Target, a RES domain-containing protein from Bacteroidota (possibly a single domain of it): MLVYRICLAKYADDLFASGYRARWNFKDQFVIYTAATRALACLENVVHRSGEGLTDQFRVLVIEVPDDVLIEEISPAQLPADWEKASRYAVCQPLGDAWYRRRSSAVLRVPSSIVPQEFNYILHSRHPDFKRIRIVAREEFRFDSRIKAQDVG

Starting design, a 64-residue minibinder: HNPANEEIIHQLMQRALQVLEEMEQGGASPALRQELEDVLRQLAERVDDPDEKSGFRAMIKILQ

Modelled complex:
Amino acid sequence: MLVYRICLAKYADDLFASGYRARWNFKDQFVIYTAATRALACLENVVHRSGEGLTDQFRVLVIEVPDDVLIEEISPAQLPADWEKASRYAVCQPLGDAWYRRRSSAVLRVPSSIVPQEFNYILHSRHPDFKRIRIVAREEFRFDSRIKAQDVG
Amino acid sequence: HNPANEEIIHQLMQRALQVLEEMEQGGASPALRQELEDVLRQLAERVDDPDEKSGFRAMIKILQ
């Protein structure tokens, strides 16, 4: 299956895991956040990066997860009602930490905090199957050219 | 934070996602661009975070 990540062009050559804390991981846990669709990745990039997420310095990484790579899931039923709030990282981080430390799968599917019916896929850069997850395309992020009609003389 | 406002923001985010997917598949018609601009304007008004407001406003400028 394919998943998508928007990143700066200087990081687009490989799948870089910074270890920076996020909703589903503590500091120094080396994971990569991806989205189920290009549209979701775009919207999340806008939400999390203000206006800087709309420049030509970004790339869309098209990432293939082979069909036989195990994907574990966090169900909404495991989460309190307000888990989407930014103040609720303390609810989500322990679940991602448990998955990370178990090292039982290279991929964790979680609900999107901004569009709850959609999914993000968290990649475990320290799992043995991570080497089987690869970038298959690097697309220019051309949000403005795809949205604005171009006059053709 | 207003729980009713949070629900409206979630609905607007879902609508923005749907419009972006339609544009990706079928191109950015004037009607789809106008719908996306309207949704983004409502989002920019309703979110409290200045960085999120700035992101939505920047996206609106690209549509114009």
């Amino acid at each position: 299956m394919l998943v998508y990540r928007i990143c700066l062009a200087k990081y687009a050559d490989d799948l870089f895991a910074s270890g920076y804390r996020a909703r589903w991981n503590f500091k120094d846990q080396f994971v990569i956040y991806t989205a189920a669709t290009r549209a979701l990745a775009c919207l999340e990039n806008v939400v999390h990066r203000s206006g800087e997420g709309l420049t030509d310095q970004f790339r869309v990484l098209v990432i293939e997860v082979p069909d036989d790579v195990l994907i574990e899931e966090i169900s909404p039923a495991q989460l309190p009602a307000d888990w989407e709030k930014a103040s609720r990282y303390a609810v989500c981080q322990p679940l991602g930490d448990a998955w990370y430390r178990r090292r039982s799968s290279a991929v964790l599917r979680v609900p999107s905090s901004i569009v709850p019916q959609e999914f993000n896929y968290i990649l475990h850069s320290r799992h043995p199957d991570f080497k089987r997850i690869r970038i298959v395309a690097r697309e220019e992020f051309r949000f403005d050219s795809r949205i604005k009609a171009q006059d053709v003389g | 934070h207003n729980p009713a406002n949070e629900e409206i923001i979630h609905q607007l985010m879902q609508r923005a996602l749907q419009v972006l997917e339609e544009m990706e598949q079928g191109g950015a018609s004037p009607a789809l661009r106008q719908e996306l601009e309207d949704v983004l304007r409502q989002l920019a008004e309703r979110v409290d975070d200045p960085d999120e407001k700035s992101g939505f406003r920047a996206m609106i400028k690209i549509l114009q």

The site centered on a helical stretch of the target bearing the nonpolar A39, L40, C42, L43, V46 and V47, with L54 nearby. Loops supplied I114, V115, F143 and I147, and charged residues included R38, E84, E118 and R146. The binder met this surface mainly through its first and third helices. All structures and outcomes described here were computed, not measured.

Step 1 combined the binder mutations D51->L and M59->Q, and scored level with the starting design, the initial baseline. L51 only grazed the target. M59 had rested on target V46, L54 and F143; the polar glutamine gave up F143 but hydrogen-bonded to the L54 backbone, perhaps an even trade. The pose also shifted, and neither mutation was kept.

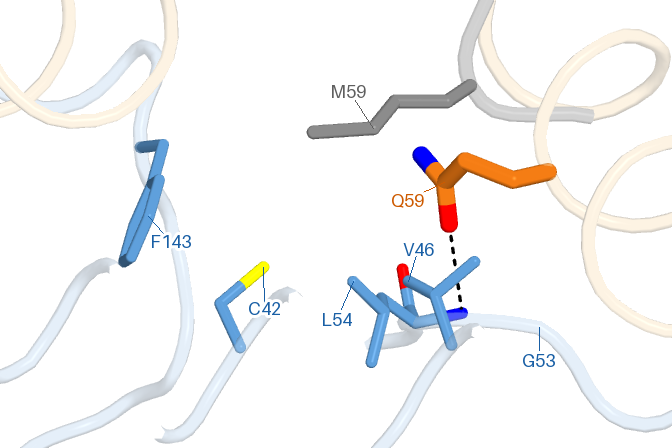
M59->Q near target V46, L54 and F143, with the old side chain gray, the new one orange and target residues blue. These views use one predicted model apiece and draw its polar contacts as dashes; the text counts only contacts that most of the models share.

In step 2, E6->W with M59->V left computed binding about the same. The tryptophan lay against target E84 and K85, which E6 had hardly reached, while the short valine retained only V46. Gain and loss may have cancelled, and the baseline stood.

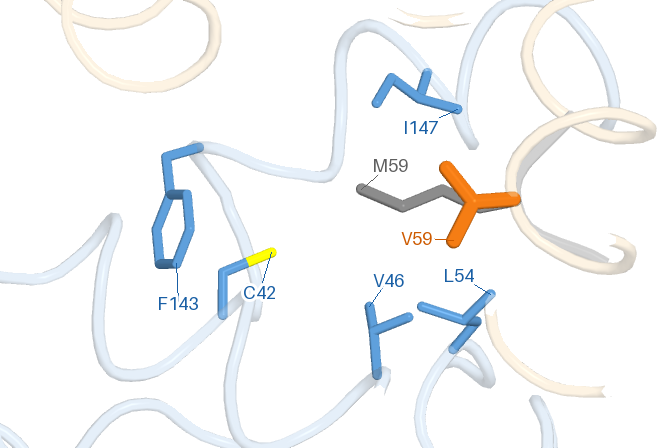
M59->V beside target V46, L54 and F143.

Step 3, L17->V with I62->F, was predicted to weaken binding greatly. L17 had contacted target A39, L40, V115 and E118, and I62 had met L54, F143 and D144. No reliable complex emerged, so neither the smaller side chain nor the larger could be singled out.

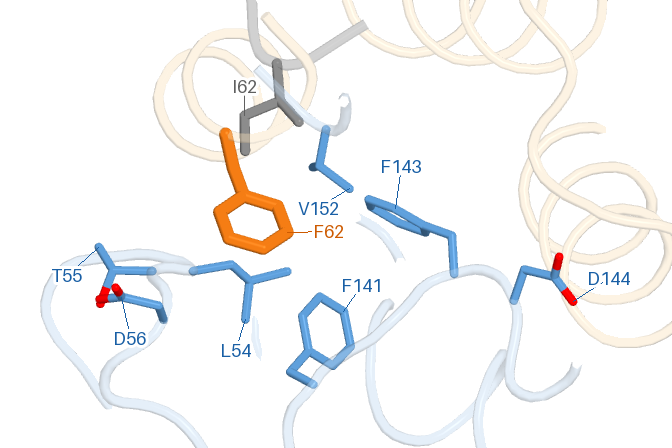
I62->F among target L54, F143 and D144.

With R33->K, S54->Y and L63->S in step 4, predicted affinity decreased. Binder R33 and L63 had both leaned on target I147, whereas S54 was peripheral. Serine may have covered that isoleucine poorly, but the pose was too uncertain to tell.

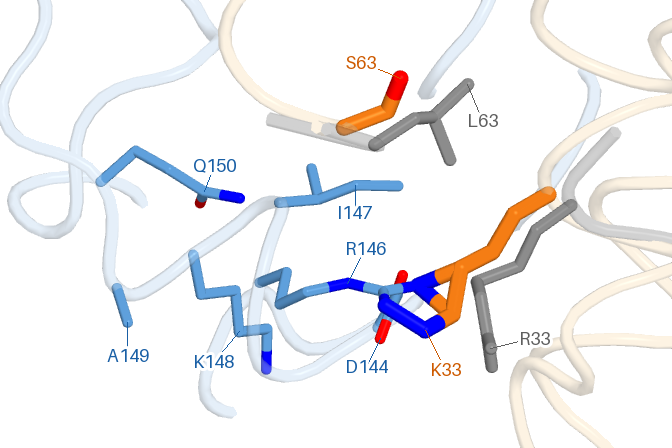
R33->K and L63->S around target I147.

Step 5 paired Q14->E with Q64->D and scored below the baseline. Q14 had touched target V115, and Q64 had no stable partner. Added negative charge near target E118 was a possible cause, though no dependable model supported it.

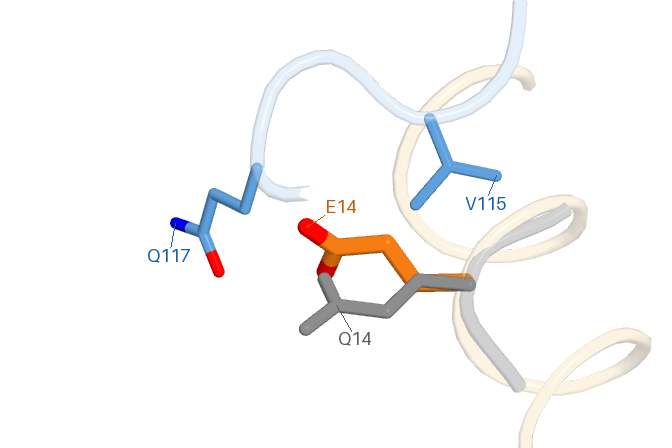
Q14->E next to target V115 and Q117.

Computed binding went down sharply in step 6, which introduced E21->D, A28->S and L63->K. E21 had only skimmed target T37 and A39, but A28 and L63 had both packed against I147. Polar replacements plausibly suited that nonpolar partner less well, although the binder could not be placed reliably.

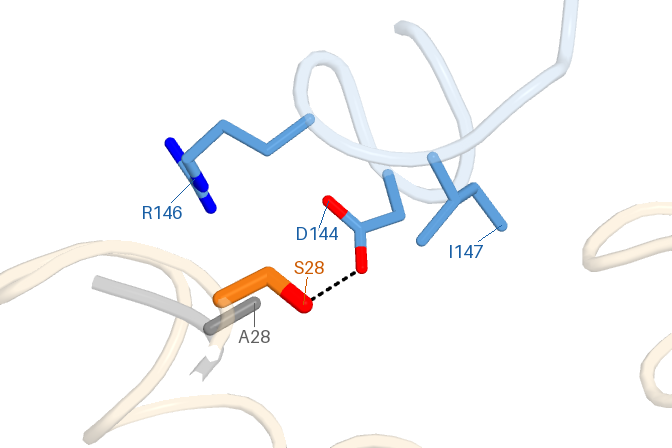
A28->S near target R146 and I147.

Step 7, A58->R with L63->K, was inferior by the score. A long, charged arginine replaced an alanine that had brushed target G51 and L54, and lysine again replaced the leucine on I147. The arrangement was unresolved, leaving either mutation a possible cause.

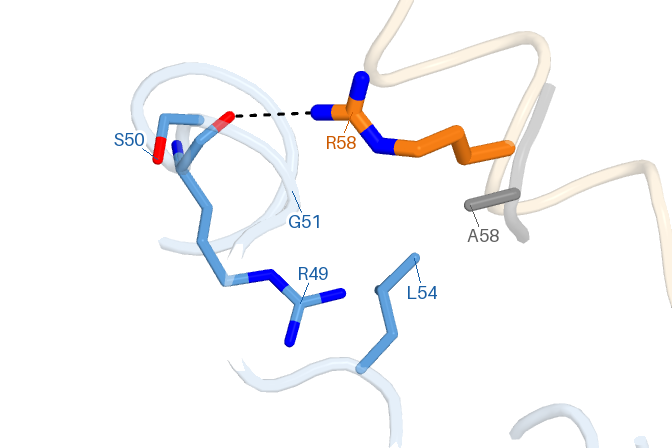
A58->R beside target G51 and L54.

In step 8, G55->A and L63->F lowered predicted affinity. G55 had sat close to target V46, S50, G51 and L54, where even a methyl group might crowd. Phenylalanine kept position 63 nonpolar but changed its shape. No trustworthy pose was available to check either idea.

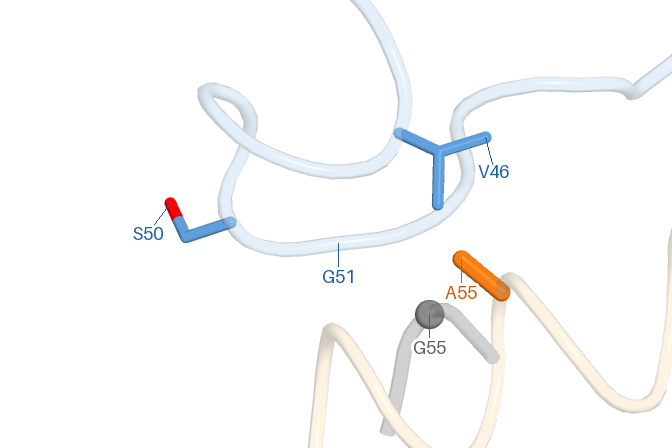
G55->A facing target V46, S50 and G51.

Step 9 tried L63->F with A28->E and likewise scored below the baseline, without a credible pose. Both original residues had touched target I147. Every replacement of L63 had now accompanied a decline, which suggested a preference for leucine, though none was tested alone.

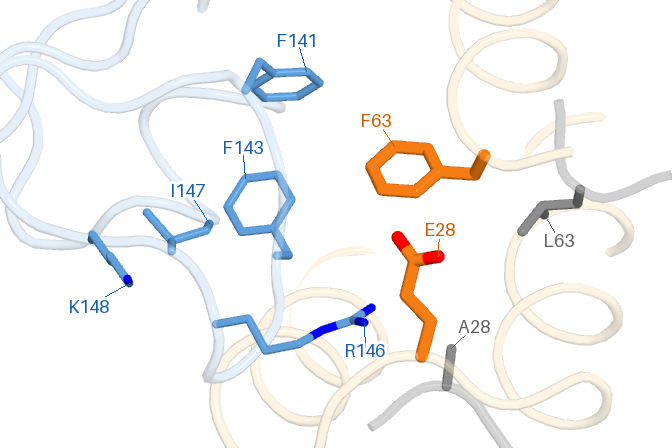
A28->E and L63->F around target F143 and I147.

Step 10, E24->Y with D51->I, was predicted to strengthen binding greatly. E24 had formed a salt bridge with target R38; the tyrosine instead packed on A39 and made a backbone hydrogen bond with R146. Where D51 had scarcely met target S50, I51 packed against it and added a backbone hydrogen bond. Replacing two acids, which are costly to shield from water, with larger uncharged groups may have helped. Both entered the new baseline.

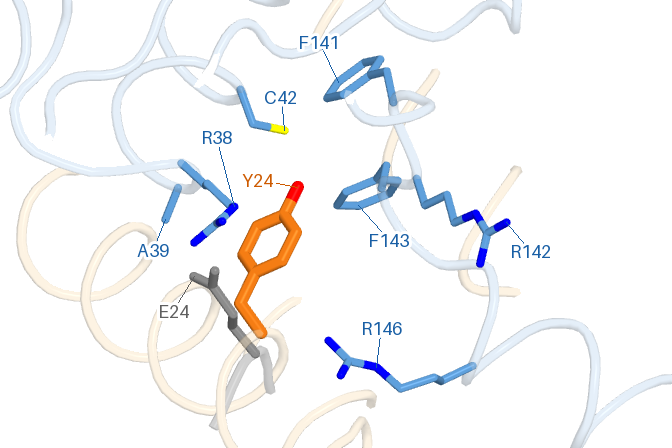
E24->Y near target R38, A39 and R146.

Step 11, Y24->E with I51->M, scored far below that baseline. Glutamate formed a salt bridge with target R146 but lost A39, and methionine touched S50 without the hydrogen bond. The ion pair apparently did not compensate, and Y24 and I51 stayed.

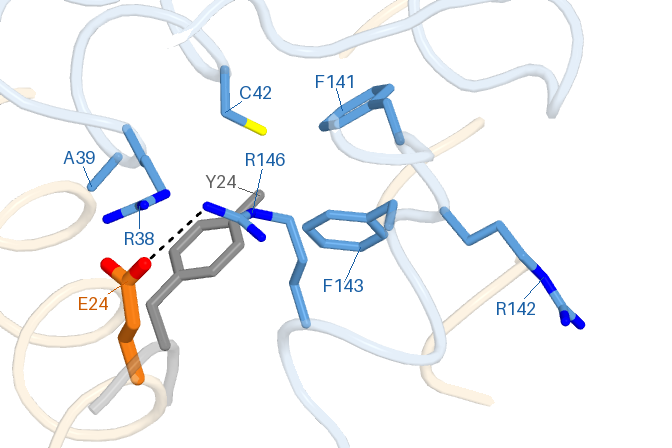
Y24->E among target R38, A39 and R146.

Predicted affinity increased in step 12 with H10->K and L17->V. H10 had rested on target P116 in the baseline model, whereas lysine formed a salt bridge with E84. Valine gave up A39 but held L40, L43 and E118, and binder Q14 gained V115 and Q117. The new charge pair offered a plausible explanation, though it was not isolated. Both mutations were carried forward, so the valine of step 3 was evidently acceptable in this setting.

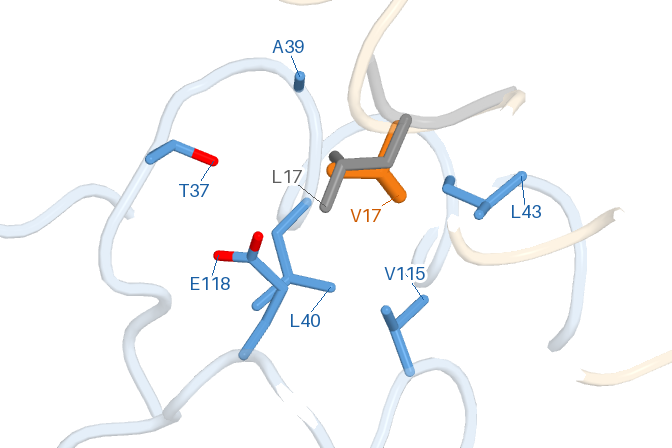
L17->V against target A39, L40, L43 and E118.

Step 13 made Y24->R and A28->S, and computed binding fell steeply. Y24 had been lying against target R38 and A39, while A28 no longer had a steady contact. Arginine might have been repelled by R38 and R146, but the complex was too uncertain to show this.

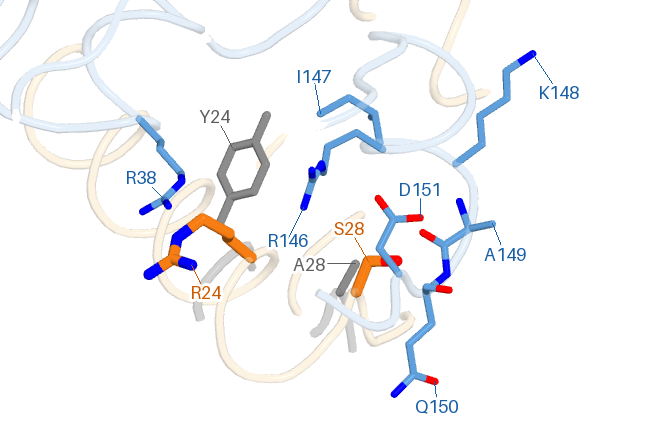
Y24->R and A28->S near target R38, R146 and I147.

Step 14 combined Y24->E, E52->P and M59->F, and was inferior by the score. Glutamate paired with target R38 but lacked tyrosine's contact with A39. Proline preserved the contact with V47, and phenylalanine reached C42. Target F143, however, lost its contacts with binder positions 36, 59, 62 and 63. The baseline was retained.

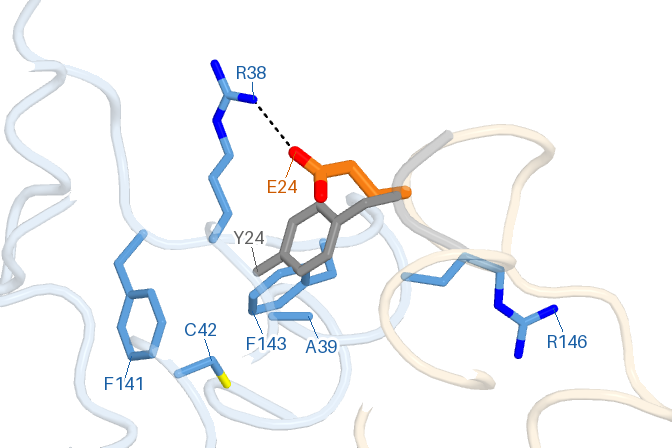
Y24->E beside target R38, A39 and F143.

Step 15 repeated E52->P and M59->F, this time with M13->L, and scored above the baseline. L13 added target L43 to the existing I114 contact. P52 stayed on V47, where a nonpolar ring near the start of a helix was a reasonable fit. F59 covered C42 as well as V46, L54 and F143. All three were kept. The contrast with step 14 pointed to retaining Y24, gaining L13, or both.

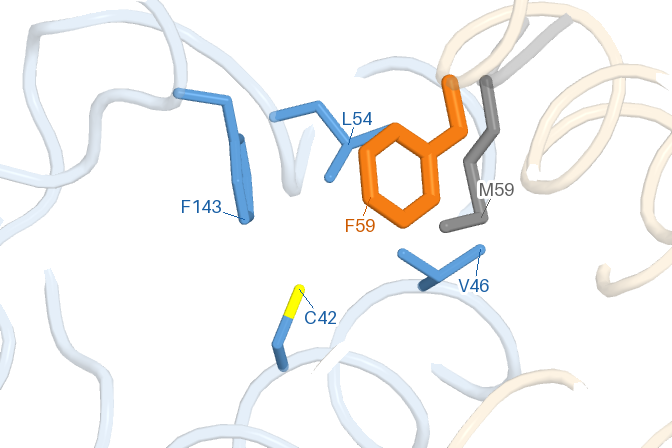
M59->F among target C42, V46, L54 and F143.

In step 16, Y24->E with R57->K was predicted to weaken binding. Y24 had by now spanned target R38, A39, F143 and I147; glutamate kept only R38 of these, while forming a salt bridge with R146. Binder E21 also came close to the like-charged target E118. Since neither residue at position 57 held a steady contact, losing the aromatic ring was the likelier cause, and both mutations were discarded.

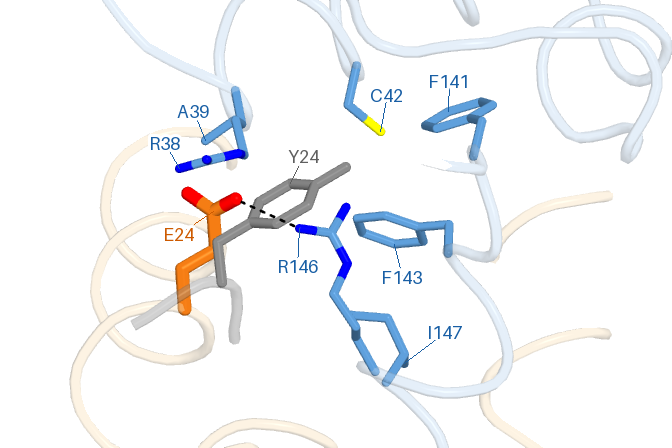
Y24->E near target R38, A39, F143, R146 and I147.

The best design came from step 15 and scored far above the start, with a confidently predicted interface. It carried H10->K, M13->L, L17->V, E24->Y, D51->I, E52->P and M59->F.

Its sequence: HNPANEEIIKQLLQRAVQVLEEMYQGGASPALRQELEDVLRQLAERVDDPIPKSGFRAFIKILQ

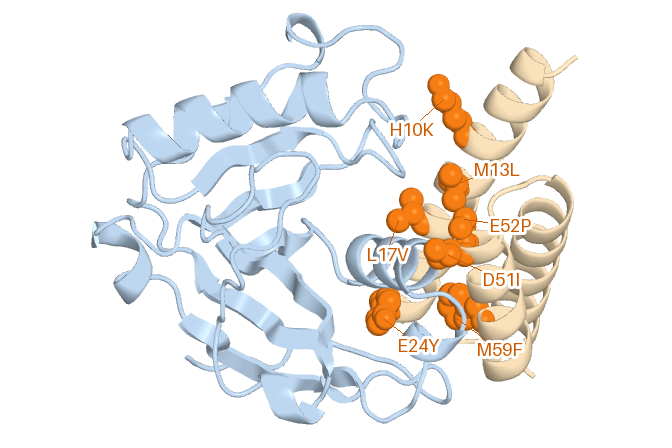
The whole final complex, with the target pale blue, the binder pale orange and side chains that differ from the start as orange spheres.

Overall, the predictions favored broad nonpolar coverage of this target. On the binder's first helix, that meant small or medium aliphatic residues at 13, 16, 17 and 20, over target A39, L40, C42, L43 and I114. The best-supported preference was tyrosine at 24, reaching from R38 and A39 to F143 and I147. At the edge, K10 complemented target E84 and Q14 met V115 and Q117. On the third helix, the favored design placed I51 on S50, P52 on V47, I62 on L54, and phenylalanines at 56 and 59 over the patch around V46, although other residues at 59 had been tolerated.

The predictions argued against a charged residue at 24, even one that formed a salt bridge. More tentatively, because the mutations came in groups and gave no reliable poses, they also discouraged replacing L63, putting polar residues at 28, adding an acid at 14, and enlarging positions 55, 58 or 62.